# Fitting a nanobody to a phage head-tail adaptor

This site on a phage head-tail adaptor poses a problem of mixed chemistry. Tryptophan, proline, leucine and methionine offer nonpolar surface to bury, but they lie among charged side chains, amides and exposed backbone. A binder has to cover the former while compensating the latter for the water it displaces.

Target sequence, possibly a single domain of the protein: MWNGSIQLGIQKEIQQNENGFEKKTYNFSEEIPAEIADTTRNDEMLGKQCGYQADISVAILSCNYHGESVFRDVATGDTYEVKRSYRTSKSMNVILTGERREHGKI

Starting nanobody: QLQLVESGGGLVQAGGSMRLSCAASGSTSDSAVGWHRQAPGKQRELVAAILNNIGSADDSVKGRFTISRDNTKNTVYLQMNSLKVEDTAVYYCARGHSAYSPKMYWGQGTQVTVSS

Folding the sequences together gives this model.
């Protein structure tokens, strides 16, 4: 059931903060309808094999996805790196597995 | 049981326009509805989809095709402009079973033929 929305992130310019660390910022798209779900055991096993943590699963219409590397869950404000995208043959949907982004301290 | 019936197909000259309709026997307002097409000898491919009145078209037809919905008529439309001979195909309307399932409910299709 399409129970939420996300925004897809398009990377802006790469900036460095005052400590010299790379700071990536993103322009977020219009809200896109999504079904947001807990990760499955298979998602978690694949993450462990590939060296990432599978923190969230989202499904969106495949026509809305163009390989963006970040998305924001509108309801929570949390942002995630896309670690896996999966589209079954002929499906209207793409399923994204996200790892929660680490943010610098304020 | 939800039924989907496509209409509006036919013969059109290249550069022309055509609008397809997908009438549903029940509400699809909270469902993803898509238009797919299958040209002879090719696999069926997604052309455009709509959910919550937000529609998107595949890059191959972006700027030429627009999907829309009239919830009062339980009907989804595909407006096709600047048609090309390679758009010739059978166009199918489909409703997704759920976001995480590949299962879909299909209509019977409507033929679109674009002549040069």
């Amino acid at each position: 059931m399409w129970n939420g929305s996300i925004q897809l992130g398009i990377q802006k310019e790469i900036q460095q903060n005052e400590n010299g660390f790379e700071k990536k910022t993103y322009n977020f798209s219009e809200e896109i309808p999504a079904e947001i779900a807990d990760t499955t055991r298979n998602d978690e096993m694949l993450g462990k094999q590939c060296g990432y943590q599978a923190d969230i699963s989202v499904a969106i219409l495949s026509c809305n996805y163009h390989g963006e590397s970040v998305f924001r869950d509108v309801a929570t404000g949390d942002t995630y790196e896309v670690k896996r995208s999966y589209r079954t043959s002929k499906s209207m949907n793409v399923i994204l597995t996200g790892e929660r982004r680490e943010h610098g301290k304020i | 049981q939800l039924q989907l019936v496509e209409s509006g197909g036919g013969l059109v000259q290249a550069g022309g326009s055509m609008r397809l309709s997908c009438a549903a026997s029940g509400s699809t307002s909270d469902s993803a509805v898509g238009w797919h097409r299958q040209a002879p000898g090719k696999q069926r491919e997604l052309v455009a989809a709509i959910l919550n009145n937000i529609g998107s078209a595949d890059d191959s037809v972006k700027g030429r095709f627009t999907i829309s919905r009239d919830n009062t008529k339980n009907t989804v439309y595909l407006q096709m402009n600047s048609l090309k001979v390679e758009d010739t195909a059978v166009y199918y309307c489909a409703r997704g079973h759920s976001a995480y399932s590949p299962k879909m409910y299909w209509g019977q299709g409507t033929q679109v033929t674009v002549s040069s």

All structures and binding effects described here are computed, and none is measured. Numbering runs sequentially along each chain rather than following an antibody scheme.

At the start, the nanobody's CDR2 lies across target W2, P33 and L61 and reaches the helical C63 and N64. CDR3 meets the strands carrying target E35 and S57, while CDR1, CDR3 and framework residues gather around the target loop residue M92. Each round applies its swaps to the current lead, the best design so far.

## Round 1: Y100D

Y100D in CDR3 brings a large predicted loss. The tyrosine rests against target E35, A37, S57, A59 and I95, and hydrogen-bonds to S57 and the strand backbone. With aspartate, no reliable complex emerges. A short, charged side chain probably cannot replace the ring, especially beside the target's acidic E35.

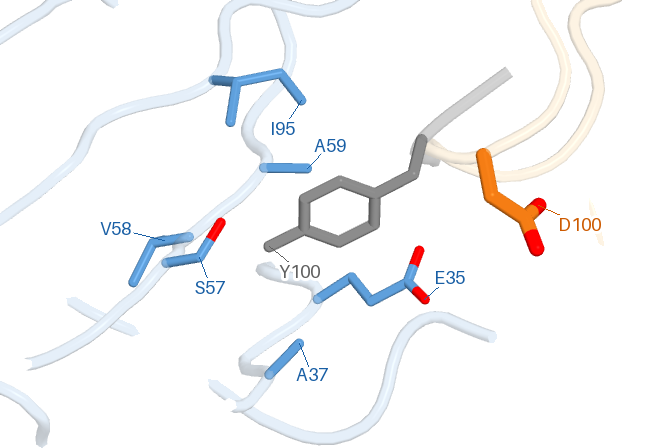
Y100D, with the old side chain in gray, the new in orange, and target residues including E35, S57 and I95 in blue. Here and below, any dashes link polar atoms that lie close in one sampled model; the text follows the consensus of the predictions, so the two can differ.

## Round 2: I50L

The CDR2 swap I50L gives a predicted loss. Either side chain only grazes target L61. Nearby, target M92 gains contact with binder A49 and loses it with binder A32, an exchange that does not clearly explain the result.

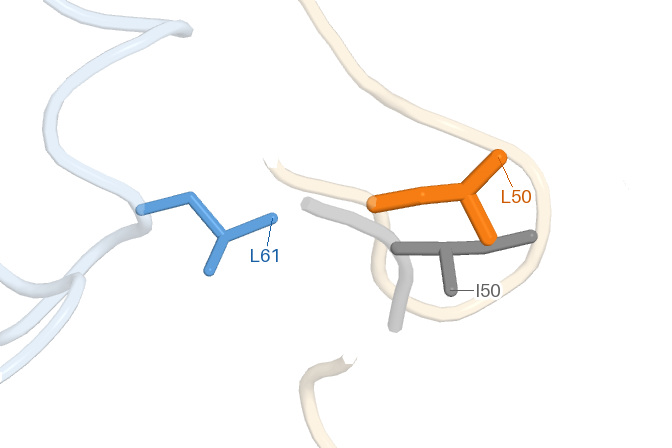
I50L beside target L61.

## Round 3: M104K

A large predicted loss follows M104K in CDR3. The methionine lies against target K90 and M92, whereas the lysine variant cannot be placed with confidence. Bringing a positive charge up to a lysine and a nonpolar side chain is a plausible cause.

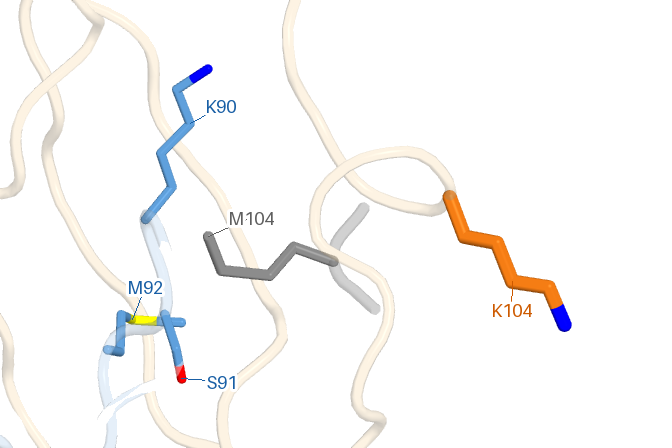
M104K, overlaid on the earlier design's pose, with target K90, S91 and M92.

## Round 4: I50L and P102Y

Pairing I50L with the CDR3 swap P102Y produces a predicted loss. Binder position 50 still skims target L61, and the tyrosine meets target T88 as the proline does. Binder A49 gains target M92 and binder A99 adds a backbone hydrogen bond to target E35, without net benefit. Since I50L loses alone, the tyrosine's effect is unclear.

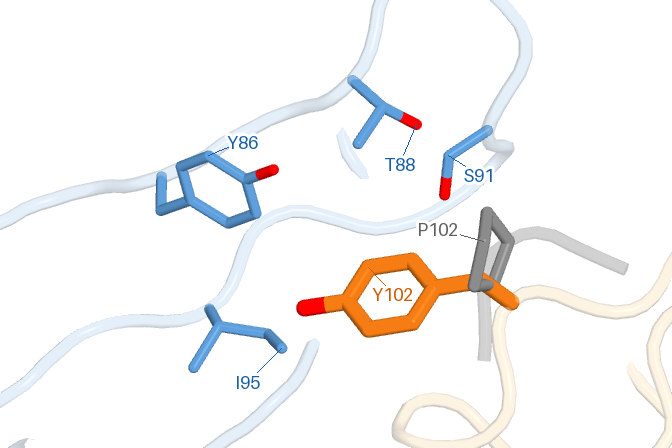
P102Y near target Y86, T88, S91 and I95.

## Round 5: I54N

I54N in CDR2 yields a predicted gain and becomes the current lead. Asparagine keeps the isoleucine's contact with target P33 and adds a hydrogen bond to target N64, so an amide seems to suit this partly polar spot. Binder S56 also bonds to the backbone of target C63 and binder A49 reaches target M92, while binder N52 leaves target P33.

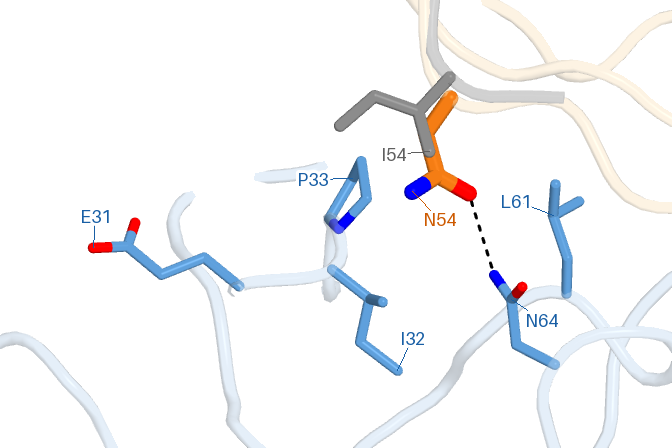
I54N among target E31, P33, L61 and N64.

## Round 6: S56T and Y100T

Together, S56T in CDR2 and Y100T in CDR3 cause a large predicted loss. Binder T56 touches target C63 and N64 but lacks the serine's bond to the backbone. Binder T100 holds no stable contact, giving up the tyrosine's whole network on the strands. Round 1 suggests this is the main cost, though the swaps are not separated here.

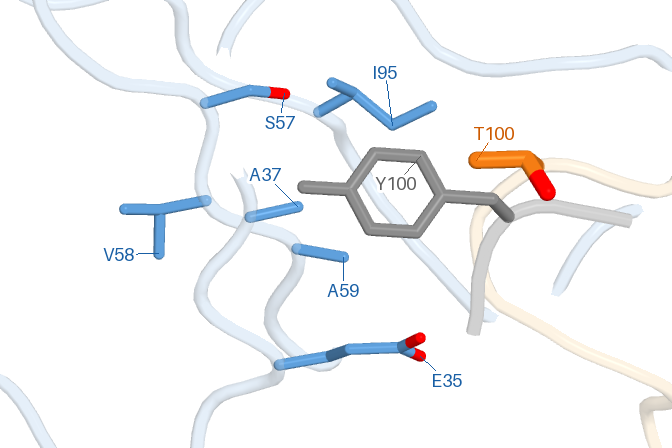
Y100T with target E35, A37, S57, V58, A59 and I95.

## Round 7: N54I and M104W

The reversion N54I, combined with M104W, ends in a large predicted loss. Isoleucine forfeits the hydrogen bond to target N64, and tryptophan keeps target M92 but drops K90. Binder A99 loses its hold on target E35 and N93, although new contacts form at target W2. Undoing round 5 probably contributes, and the bulky ring may add to the damage.

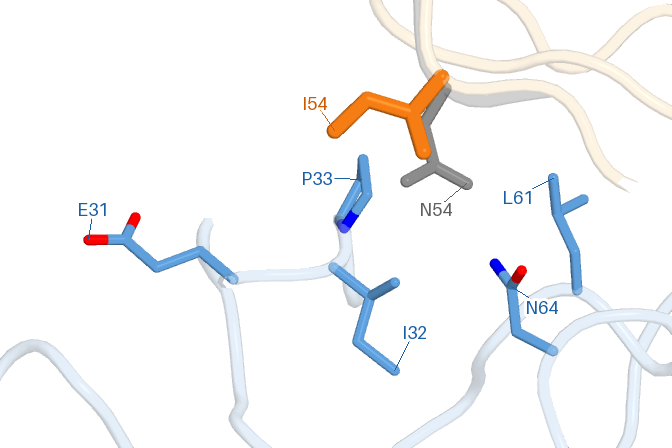
N54I near target P33, L61 and N64.

## Round 8: V33Y and R95W

V33Y in CDR1 and R95W in CDR3 amount to a predicted loss. Both positions only brush target M92, before and after, so the rings add little direct contact. The binder gains contacts with target W2 and a hydrogen bond to E35, but its H36 leaves target M92 and its N54 no longer bonds to target N64. The bulk may be displacing neighbours.

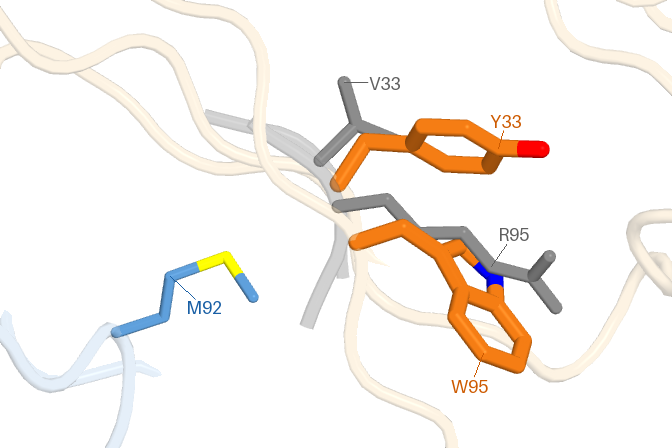
V33Y and R95W with target M92.

## Round 9: G34Y and L51W

With G34Y in CDR1 and L51W in CDR2, the predicted loss is large. The tyrosine scarcely reaches target N93. The tryptophan retains the leucine's target partners, W2, P33 and L61, and spreads to A34, A59, I60 and N93. However, the nanobody shifts, parting its framework H36 from target M92 and its L46 from target C63. Wider local contact apparently comes at the expense of overall fit.

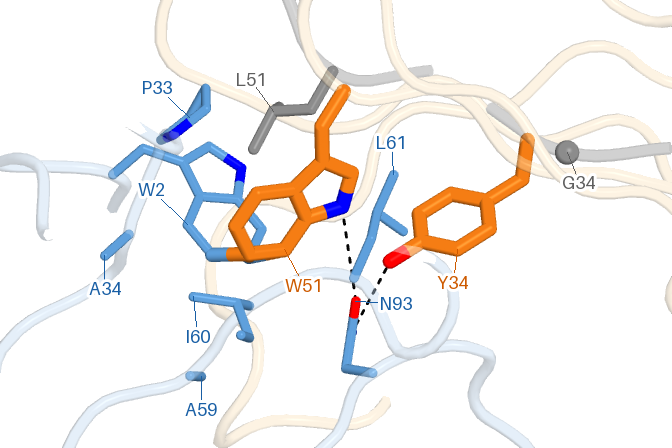
L51W and G34Y amid target residues including W2, P33, L61 and N93.

## Round 10: S56H

S56H in CDR2 registers a predicted loss. Histidine touches target C63 and N64 and hydrogen-bonds to N64, replacing the serine's bond to the C63 backbone. The exchange looks reasonable, and the contacts alone do not explain the loss.

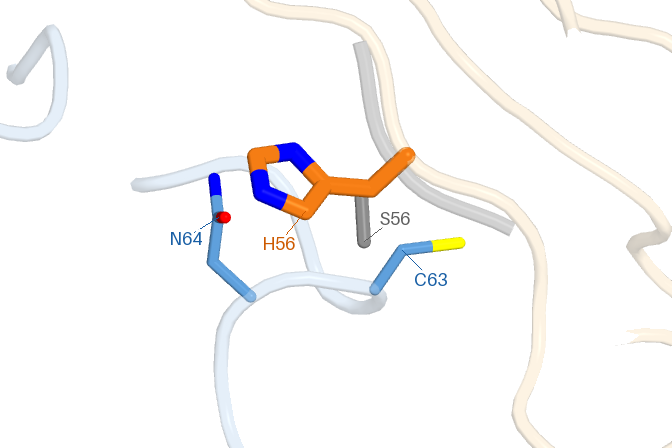
S56H beside target C63 and N64.

## Round 11: A32V

The CDR1 swap A32V leads to a predicted loss. Alanine touches target M92, and valine extends to W2 and L61. CDR3 contacts also rearrange, with binder A99 trading its backbone bond to target N93 for one to E35. The branched side chain may crowd this junction, but the cause is uncertain.

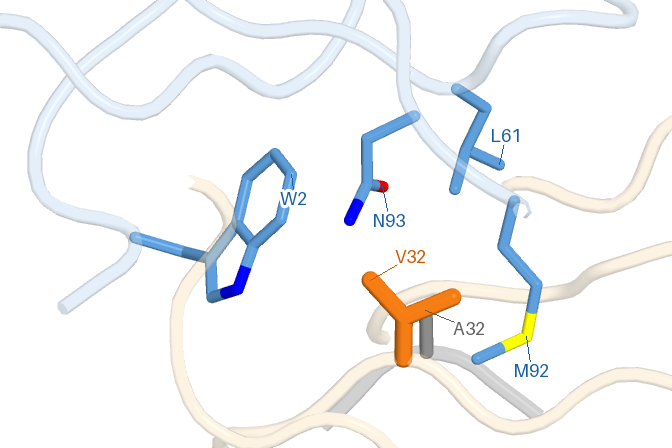
A32V with target W2, L61, M92 and N93.

## Round 12: L51I and R95L

L51I in CDR2 and R95L in CDR3 deliver a predicted gain, and both join N54 in the current lead. Isoleucine covers the same target W2, P33 and L61, and binder position 95 remains marginal to target M92.

The differences lie elsewhere. Binder D30 forms a backbone-to-backbone hydrogen bond with target W2, binder A32 settles against that tryptophan, and binder S98 bonds to target E35. Binder N54 loses its bond to target N64, and binder A99 gives up packing against target E35 and bonding to N93. A subtle reseating of the loops may be responsible, but neither swap can be credited alone.

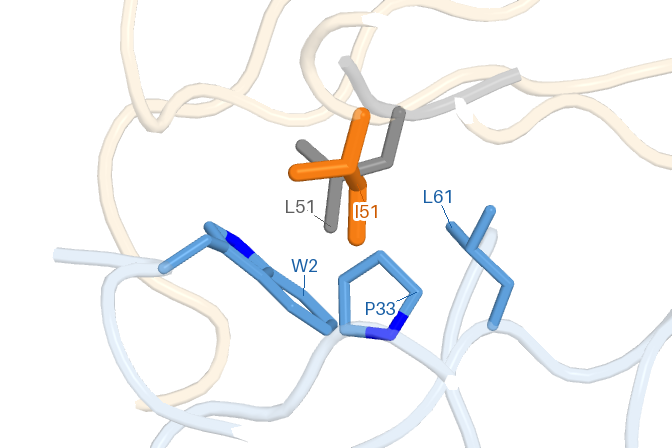
L51I against target W2, P33 and L61.

## Round 13: I51L and G96D

A predicted loss accompanies the reversion I51L together with G96D in CDR3. Leucine keeps the same partners, and aspartate hydrogen-bonds to target N93 where glycine makes almost no contact. Binder H97 gains a backbone bond to target W2, but binder D30 loses its own, and binder M104 leaves target M92. Either swap could be responsible.

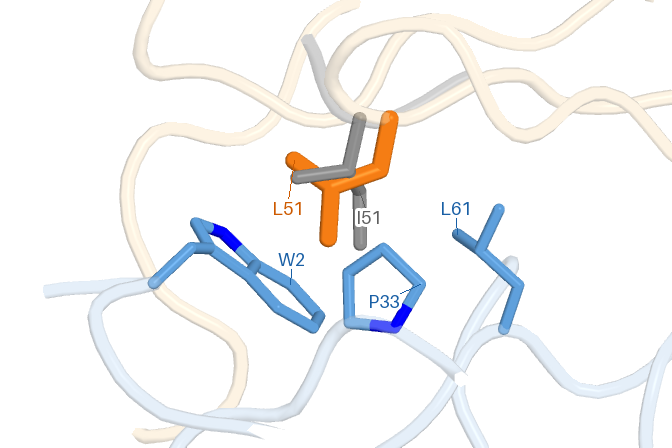
I51L with target W2, P33 and L61.

## Round 14: S56I

S56I leaves predicted binding about level and is not carried forward. In the current lead, the serine touches target C63 and hydrogen-bonds to N64. Isoleucine instead lies against target L61, C63 and N64, so added packing may offset the missing bond.

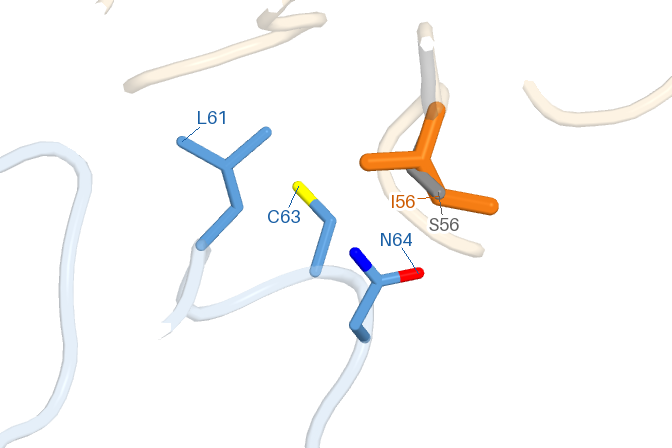
S56I near target L61, C63 and N64.

## Round 15: S98R

S98R in CDR3 incurs a large predicted loss. The serine hydrogen-bonds to target E35, and although arginine might be expected to form a salt bridge there, the variant finds no dependable binding position. There may be too little room for so long a side chain.

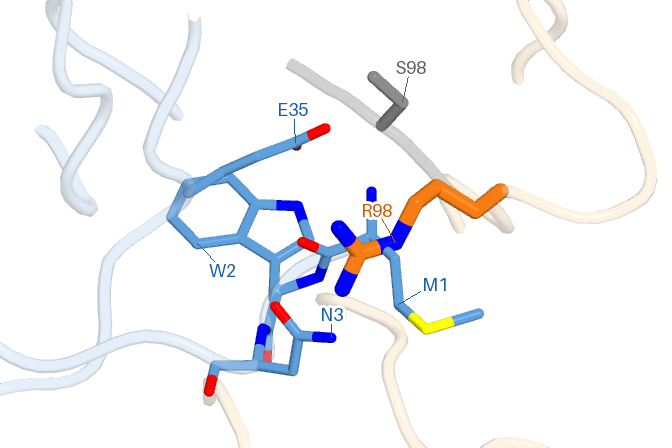
S98R, overlaid on the earlier design's pose, with target M1, W2, N3 and E35.

## Round 16: D30N

D30N in CDR1 is predicted to be roughly neutral, so the current lead stands. Asparagine still rests against target M1 but gives up packing with W2 and N3. The backbone bond to target W2 survives, suggesting that the main chain matters more here than the charge.

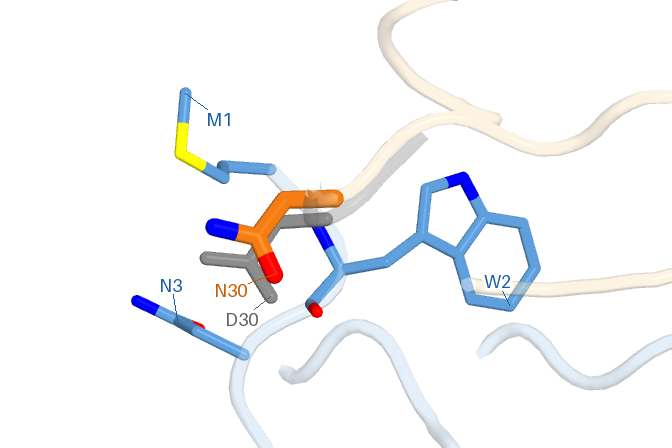
D30N beside target M1, W2 and N3.

## The final design and what this target wants

The best design is the lead from round 12. It carries L51I, I54N and R95L, and shows a large predicted gain over the start with a confidently modelled interface.

Final sequence: QLQLVESGGGLVQAGGSMRLSCAASGSTSDSAVGWHRQAPGKQRELVAAIINNNGSADDSVKGRFTISRDNTKNTVYLQMNSLKVEDTAVYYCALGHSAYSPKMYWGQGTQVTVSS

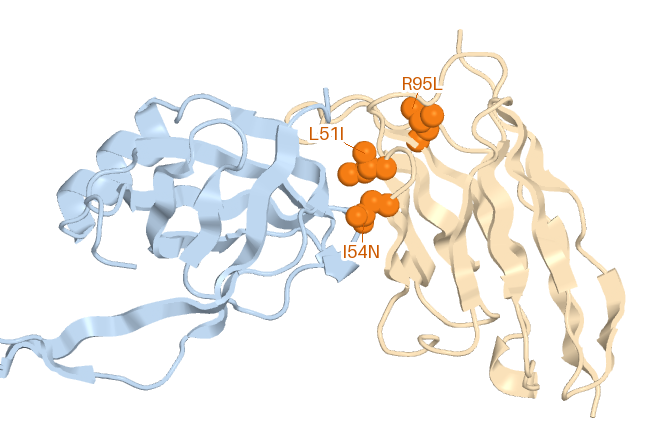
The final complex, with the target in pale blue, the binder in pale orange, and the side chains from L51I, I54N and R95L as orange spheres.

The predictions favor a tyrosine at binder position 100, combining a broad ring with hydrogen bonds to the target's strands, and a flexible, nonpolar methionine at 104 against target M92. Binder A32 and I51, supported by A49, H36 and L46, cover the surface formed by target W2, P33, L61 and M92. Isoleucine at binder position 51 is favored in combination with leucine at 95.

Around that core, compact polar side chains do well in the models: serine at binder position 98 facing target E35, and asparagine at 54 near target P33 and N64, although its hydrogen bond does not persist. Binder position 56 accepts serine or isoleucine better than histidine, and position 30 takes aspartate or asparagine with its backbone bond intact.

The predictions argue against aspartate at binder position 100, lysine at 104, arginine at 98 and even the modest step to valine at 32. Every combination that introduces a large aromatic side chain also loses. On this surface, a new contact appears worthwhile only if the rest of the nanobody stays well seated.